Mutating a minibinder against a TetR family regulator

The target, a TetR family protein from Micavibrio aeruginosavorus: MSDMREQVLRVAGELTQARGFNGFSYIDLSDAVGIKTSSIHYYFKKKDDLAVALIERQRKIVGEKLAAIDVVQMSPQASLQALGDLFKSFITGRQDNFCLCGMLAAEFAAMNDAARAALKAYFDDMRGWLAGQFVRLDPSIPSDQAQAKALCFIGALEGVLLIARLENNPALIDQAIAPFLHP

The starting binder, 65 residues long: MAEKTKKELKELKKEIKKLKKEIYKEIINSPDGDSDDFKKLVKEFKELLKAYDKAKKKFEKEKKK

Modelled complex:
Amino acid sequence: MSDMREQVLRVAGELTQARGFNGFSYIDLSDAVGIKTSSIHYYFKKKDDLAVALIERQRKIVGEKLAAIDVVQMSPQASLQALGDLFKSFITGRQDNFCLCGMLAAEFAAMNDAARAALKAYFDDMRGWLAGQFVRLDPSIPSDQAQAKALCFIGALEGVLLIARLENNPALIDQAIAPFLHP
Amino acid sequence: MAEKTKKELKELKKEIKKLKKEIYKEIINSPDGDSDDFKKLVKEFKELLKAYDKAKKKFEKEKKK
């Protein structure tokens, strides 16, 4: 009983994570979902519209996971490690999963203004949450330094994911974040 | 009465700790953070926290008598 639009997005996300956004067509997507290509166009007239929808879906998913970390009142160290553990799950998955929004950001030239704005909003959410964890870790930290650490942390995660996937070695993620777990 | 409330606090704290571990596993292992199972766990955790706070306030009142 799932919304067909949601099913299309889920499959498109899987294809994006497996092949990259430019690695599949609407024909590939319609075949994978099991519907007509015209039905894909009904939900997403242009591939740019699909990109925006994918980014917004991922933003909601990650946002709810980060909110859950906050609700269960993890320490700042445990909260940072939990995001690291989430990135490890992109490697340990059966289908060579990548961070969806990291992949879309790397294809920046193919993204229109709406998709770029959606990507910015996604990364702004993550950086804001991370900066909050660094303030919790060191309450005396200047705001600009907490923001700089947040930027470096997400940069390290996105960058190391490429190497960790290539080597099939999720432990590299732990190595990349370890310097950030202490004030 | 205060002893009974103290035992209730211990039981609630134990359940909160247990559910916290379950939520962590769902955060890491679920590809879809929007699942009904995940939302149910978070809702249950919030309800346990409310019950704990209520029991703690009751315990503190009973101690002041």
């Amino acid at each position: 009983m799932s919304d067909m639009r949601e099913q299309v997005l889920r499959v498109a996300g899987e294809l994006t994570q497996a092949r990259g956004f430019n690695g599949f067509s609407y024909i590939d997507l319609s075949d994978a979902v099991g519907i007509k290509t015209s039905s894909i166009h009904y939900y997403f007239k242009k591939k740019d519209d699909l990109a925006v929808a994918l980014i917004e879906r991922q933003r909601k998913i990650v946002g709810e996971k980060l909110a859950a970390i906050d609700v269960v009142q993890m320490s700042p160290q445990a909260s940072l490690q939990a995001l690291g553990d989430l990135f490890k799950s992109f490697i340990t998955g059966r289908q060579d999963n990548f961070c969806l929004c990291g992949m879309l950001a790397a294809e920046f030239a193919a993204m229109n203004d709406a998709a770029r704005a959606a990507l910015k909003a996604y990364f702004d959410d993550m950086r804001g949450w991370l900066a909050g964890q660094f303030v919790r870790l060191d309450p005396s930290i200047p705001s600009d330094q907490a923001q700089a650490k947040a930027l470096c942390f997400i940069g390290a995660l996105e960058g190391v994911l490429l190497i960790a996937r290539l080597e099939n070695n999720p432990a590299l993620i732990d190595q990349a974040i370890a310097p950030f777990l202490h004030p | 009465m205060a002893e009974k409330t103290k035992k209730e606090l211990k039981e609630l704290k134990k359940e909160i700790k247990k559910l916290k571990k379950e939520i962590y596993k769902e955060i890491i292992n679920s590809p879809d953070g929007d699942s009904d199972d995940f939302k149910k766990l978070v809702k249950e955790f919030k309800e346990l926290l409310k019950a704990y706070d209520k029991a703690k306030k009751k315990f503190e009142k009973e101690k002041k008598k």

The site is a mostly helical surface where the target's nonpolar I61, A68, I69, V71, V72, M74 and A82 lie among charged residues such as E64, K65 and D85. The binder meets it with two helices joined by a loop. On the first helix, K20 and I23 rest on target V72, Y24 reaches M74, A82 and D85, and I27 covers K65, A68 and I69. On the second, F38 lies against target A68, and F45 against V71 and V72.

All structures and outcomes here are computed, and none is measured. Each round mutates the parent, meaning the best design so far, and is compared with it.

Round 1. What does P31A do in the binder's loop?

Result: Predicted binding is unchanged. P31 only grazes target I61, and alanine makes no lasting contact. Proline stiffens a loop, but neither that stiffness nor the light touch seems to matter much here. The starting design remains the parent.

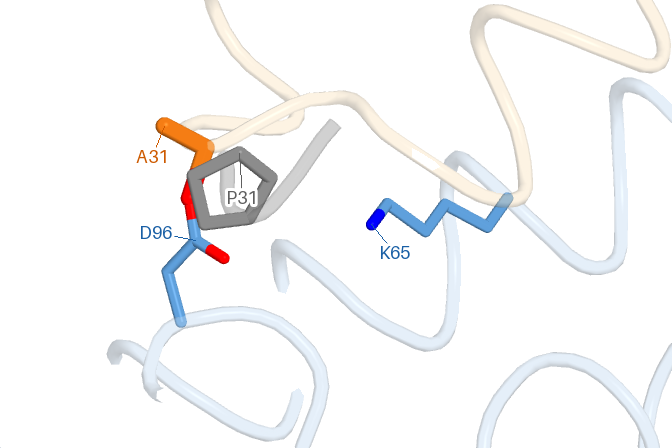
P31A near target K65 and D96, with the old side chain in gray, the new one in orange and target residues in blue. The close-ups each come from a single predicted structure, whose polar contacts are dashed; the text counts only contacts that most of the models share.

Round 2. What happens with S30G, in the same loop?

Result: The modelled interaction is about as strong as before. The backbone of S30 hydrogen-bonds to target K65, whereas glycine just brushes K65 and Q95. Elsewhere, binder D32 settles against target I61 and binder K46 leaves target V71. These shifts may offset one another, and the parent stays.

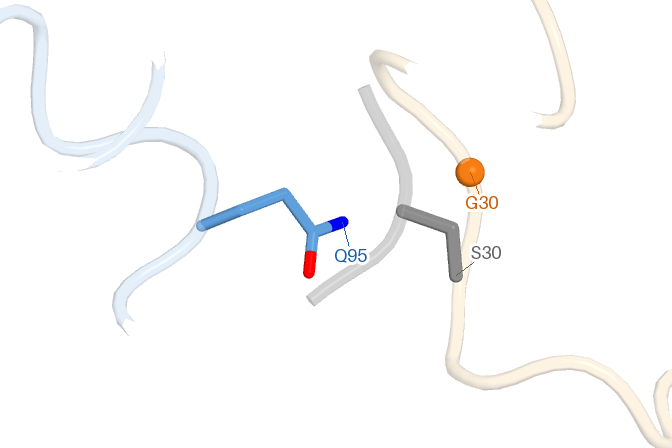
S30G with target Q95.

Round 3. How does the design fare with S35M, at the start of the binder's second helix?

Result: The modelled interaction gets stronger. Serine has no persistent contact, while methionine packs against target I61 and E64. Its long, flexible, nonpolar side chain probably covers surface that serine cannot reach. Binder F38 also gains contact with target K65, and binder D34 no longer sits close to the like-charged target E64. Binder K39 forms a salt bridge with E64, though it also nears the positive target K60. S35M is carried forward.

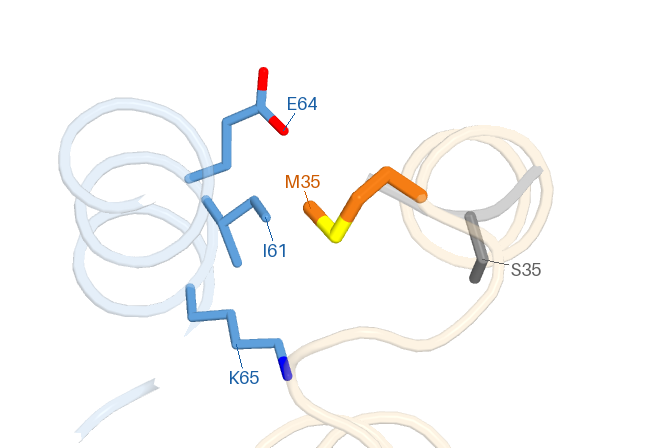
S35M with target I61, E64 and K65.

Round 4. What follows from N29K in the loop together with L49Y on the second helix?

Result: The pair is expected to help. N29 has no stable contact, but K29 hydrogen-bonds through its backbone to target K65. L49 scarcely reaches target V71 and Q73, while tyrosine, with its ring and hydroxyl, both packs against Q73 and hydrogen-bonds to it. The backbones of binder E26 and S30 also bond to target K65 and S89 respectively, and binder P31 rests on target I61. The loop appears better seated, but the gain cannot be assigned to either mutation alone. Both join the parent.

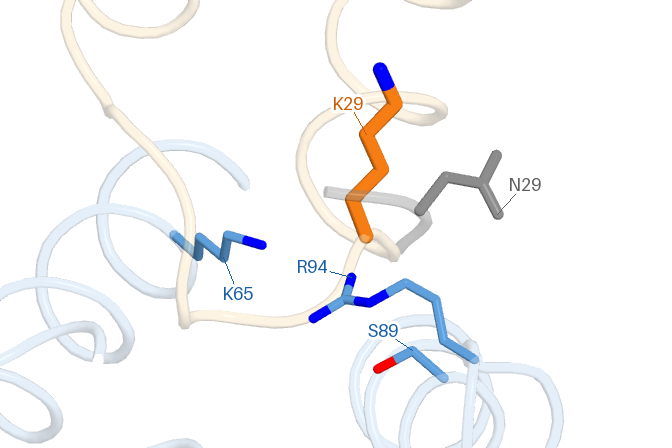
N29K with target K65, S89 and R94.

Round 5. What is the effect of V42T on the second helix?

Result: Predicted binding is reduced. Valine packs against target V71, whereas threonine only skims A68. The two side chains have nearly the same shape, so the likely cause is a hydroxyl replacing a methyl group on a nonpolar patch. Binder F38 gains contact with target E64, but the parent keeps V42.

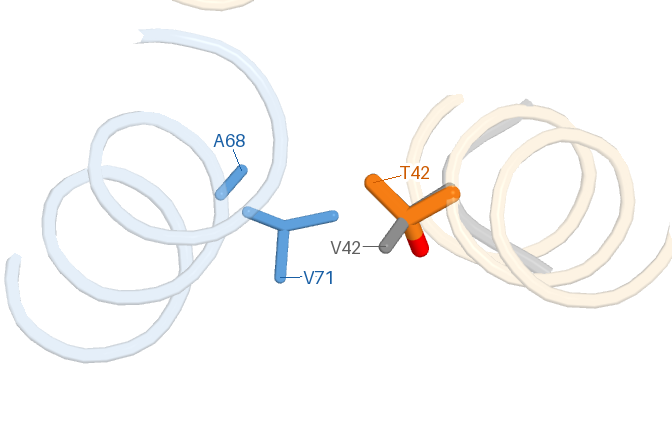
V42T with target A68 and V71.

Round 6. What does D32E do in the loop?

Result: No real change in binding is predicted. Either residue bonds to target R57 through its backbone, which does not require a particular side-chain length. Glutamate comes near the like-charged target E14, and binder Y49 loses its hydrogen bond to target Q73, apparently at little cost. D32 stays.

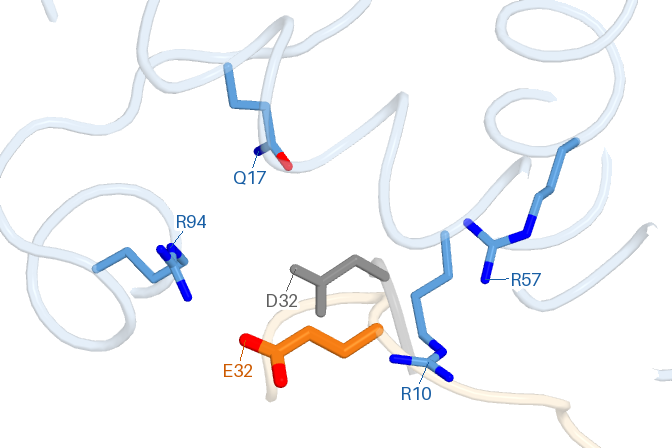
D32E with target R10, Q17, R57 and R94.

Round 7. And K29W, also in the loop?

Result: This mutation is expected to hurt. The backbone bond from K29 to target K65 disappears, and tryptophan makes only glancing contact with S89 and Q95. Binder I27 gains packing on K65, but binder S30 loses its bond to S89, and binder P31 lifts off target I61 and F90. The bulky ring probably unsettles the loop, showing how a side chain can matter even where the backbone makes the contact. The parent keeps K29.

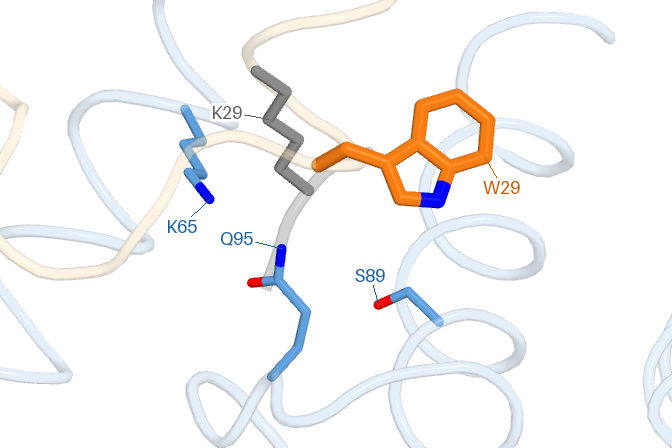
K29W with target K65, S89 and Q95.

Round 8. What happens with F38Y on the second helix?

Result: The modelled interaction gets much weaker. Phenylalanine lies against target K65 and A68. Tyrosine keeps A68, but trades K65 for E64 and hydrogen-bonds to the E64 backbone. Binder D32 also nears the like-charged target E14. The added hydroxyl may force the ring into a poorer position, at a cost the new bond does not repay. F38Y is dropped.

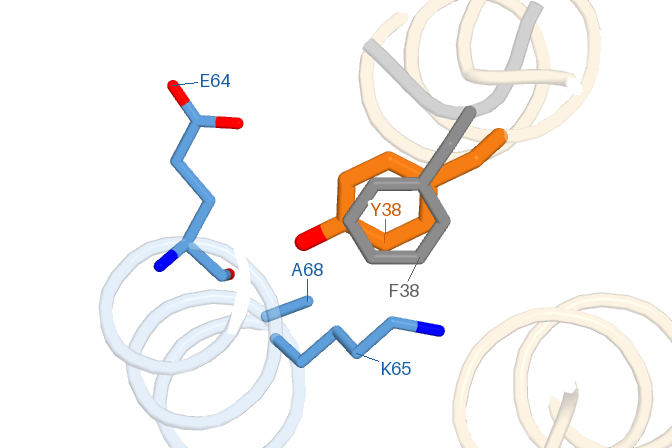
F38Y with target E64, K65 and A68.

Round 9. How do Y24D on the first helix and F45Y on the second perform together?

Result: Predicted binding falls. Y24 packs against target M74 and A82 and hydrogen-bonds to D85, while aspartate hardly reaches V72 and M74. Y45 keeps the contacts F45 has with target V71 and V72. Elsewhere, binder K39 gains packing on target E64, while binder P31 loses target F90 and binder Y49 loses its bond to target Q73. Replacing the ring at 24 with a short acid is the likelier cause, but neither mutation is tested alone. Neither is kept.

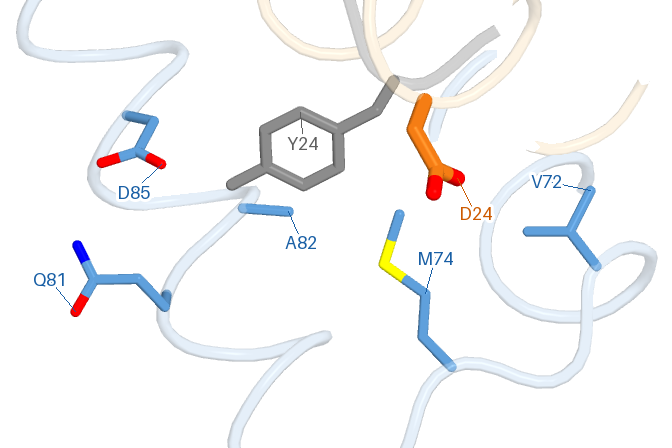
Y24D with target V72, M74, Q81, A82 and D85.

Round 10. What comes of I28T, at the end of the first helix?

Result: Binding is predicted to stay about level. Both isoleucine and threonine pack against target D85, and binder D32 moves near the like-charged target E14. Threonine may be tolerated here, unlike at 42, because its partner is polar. The parent retains I28.

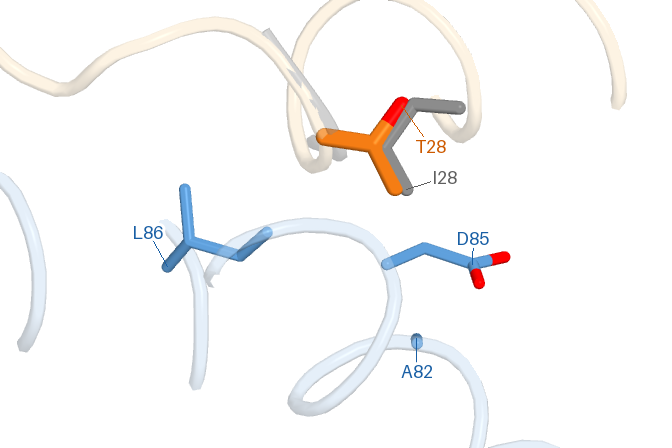
I28T with target A82, D85 and L86.

Round 11. What does F38L do on the second helix?

Result: Predicted binding is improved. Leucine packs against the same target K65 and A68 as phenylalanine, and binder V42 now reaches A68 too. The gain comes despite the loss of hydrogen bonds from binder S30 to target S89 and from binder Y49 to target Q73. A smaller side chain that is still nonpolar may let the helix fit more snugly. F38L enters the parent.

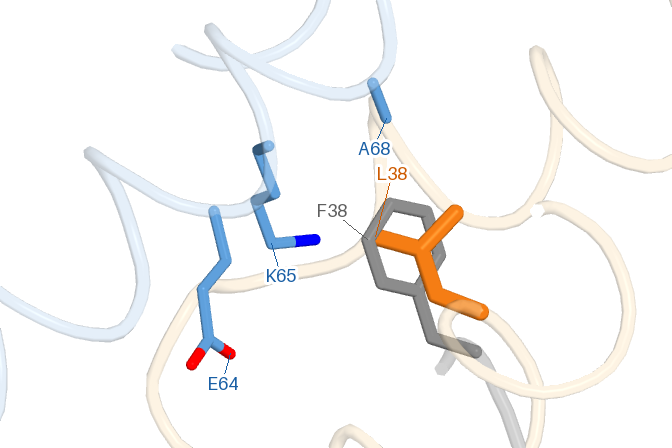
F38L with target E64, K65 and A68.

Round 12. What about I23R on the first helix with Y49Q on the second?

Result: The pair is expected to hurt badly. In the parent, I23 rests on target V72 and Y49 only lightly touches target Q73. The mutant cannot be placed on the target with confidence, so its contacts are unknown. A charged arginine facing the nonpolar V72 is a plausible cause, though Y49Q may contribute. Both are discarded.

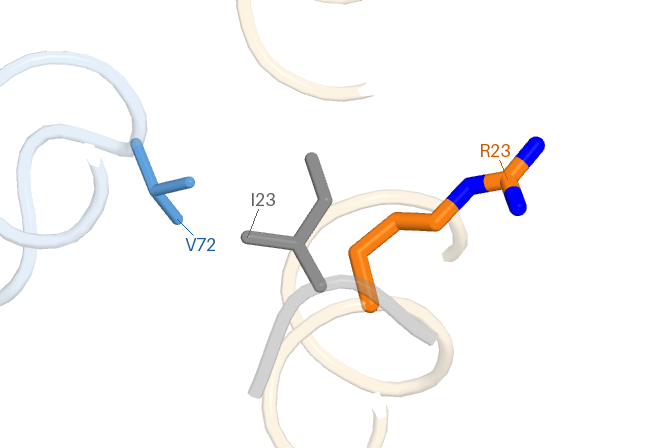
I23R with target V72.

Round 13. What follows from E26L on the first helix with F45L on the second?

Result: The modelled interaction holds roughly steady. The backbone bond from E26 to target K65 gives way to a faint contact, while L45 covers target V71 and V72 as F45 does. Binder D32 swaps its backbone bond to target R57 for a salt bridge, binder M35 packs against target E64, and binder Y49 bonds to the backbone of target V71. Position 45 seems not to need a ring, although opposing effects could be cancelling. The parent is unchanged.

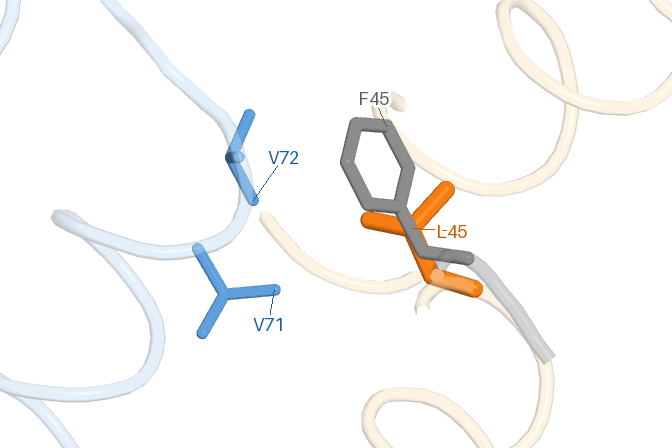
F45L with target V71 and V72.

Round 14. How does the design fare with L38R on the second helix?

Result: Predicted binding is sharply reduced. Arginine forms a salt bridge with target E64, but gives up leucine's contact with A68 and puts a positive charge beside K65, against which it still packs. Binder M35 loses target I61 and K65, and binder D32 loses its bond to target R57, while the backbone of binder I28 gains one to target S89. As with tyrosine, a polar contact seems a poor exchange for a close nonpolar fit. L38 stays.

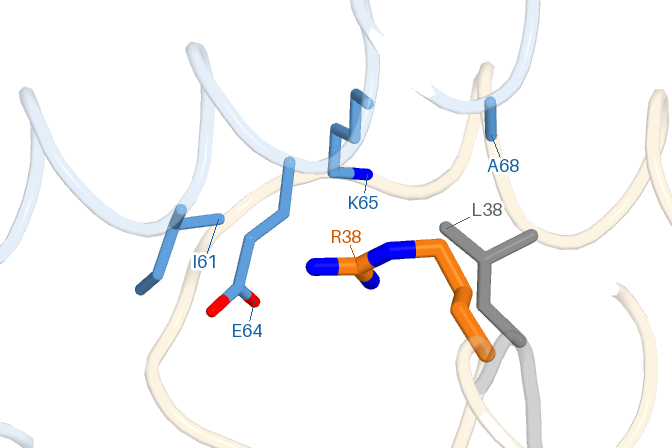
L38R with target I61, E64, K65 and A68.

Round 15. What happens with K29T in the loop and Y49N on the second helix?

Result: The modelled interaction gets weaker. K29's backbone bond to target K65 and Y49's light contact with target Q73 both vanish, and neither replacement finds a lasting partner. Binder E26, P31 and D32 lose their contacts with target K65, F90 and R57 respectively, while binder S30 bonds to K65 and D32 moves to target N97. The loop rearranges, as it does with K29W, which points toward position 29 without ruling out Y49N. Neither is kept.

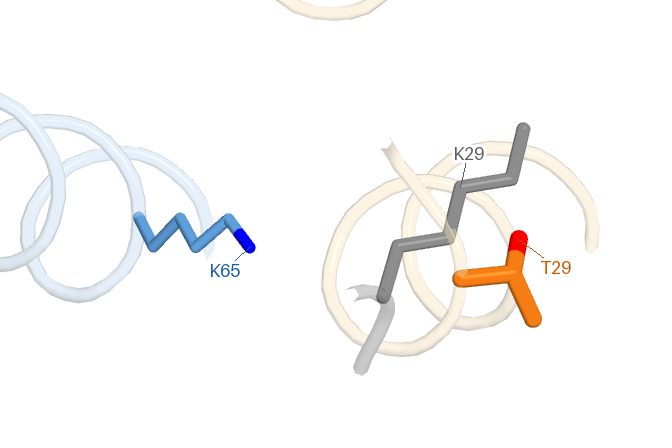
K29T with target K65.

The best design comes from round 11 and carries N29K, S35M, F38L and L49Y. Its modelled interface is confident, and its predicted binding is far better than that of the starting design.

Its sequence: MAEKTKKELKELKKEIKKLKKEIYKEIIKSPDGDMDDLKKLVKEFKELYKAYDKAKKKFEKEKKK

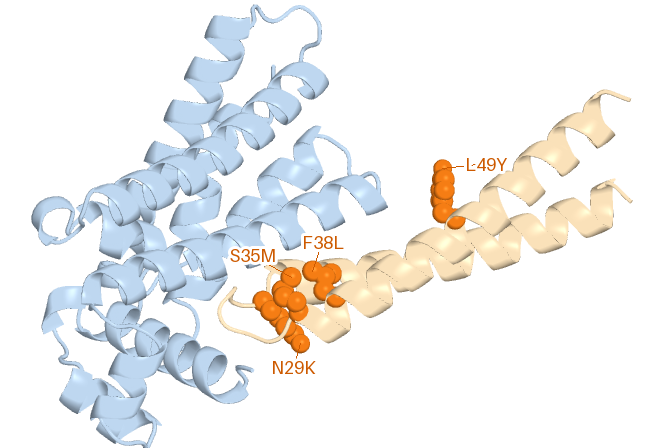
The final complex, with the target in pale blue, the binder in pale orange and the side chains that differ from the start as orange spheres.

The predictions favor a binder that covers the target's stretch from I61 to V72 with well-fitting nonpolar side chains. That means methionine at binder position 35 over I61, leucine at 38 against K65 and A68, and valine at 42 over A68 and V71. I23, I27 and phenylalanine or perhaps leucine at 45 complete the patch. Binder Y24 is worth keeping for its ring on target M74 and A82 and its bond to D85, though the evidence for positions 23, 24 and 45 comes from paired mutations.

Around this core, the favored design bonds to target K65 through the backbones of E26, I27 and K29, and pairs binder K39 with target E64. Lysine is the preferred residue among those tried at 29, while the separate value of Y49 is unsettled. Positions 28, 30, 31 and 32 tolerate the modest changes tried. The predictions argue against tryptophan at 29, a hydroxyl at 42, probably a charge at 23 or 24, and especially a polar or charged group at 38, even one that makes a new hydrogen bond or salt bridge.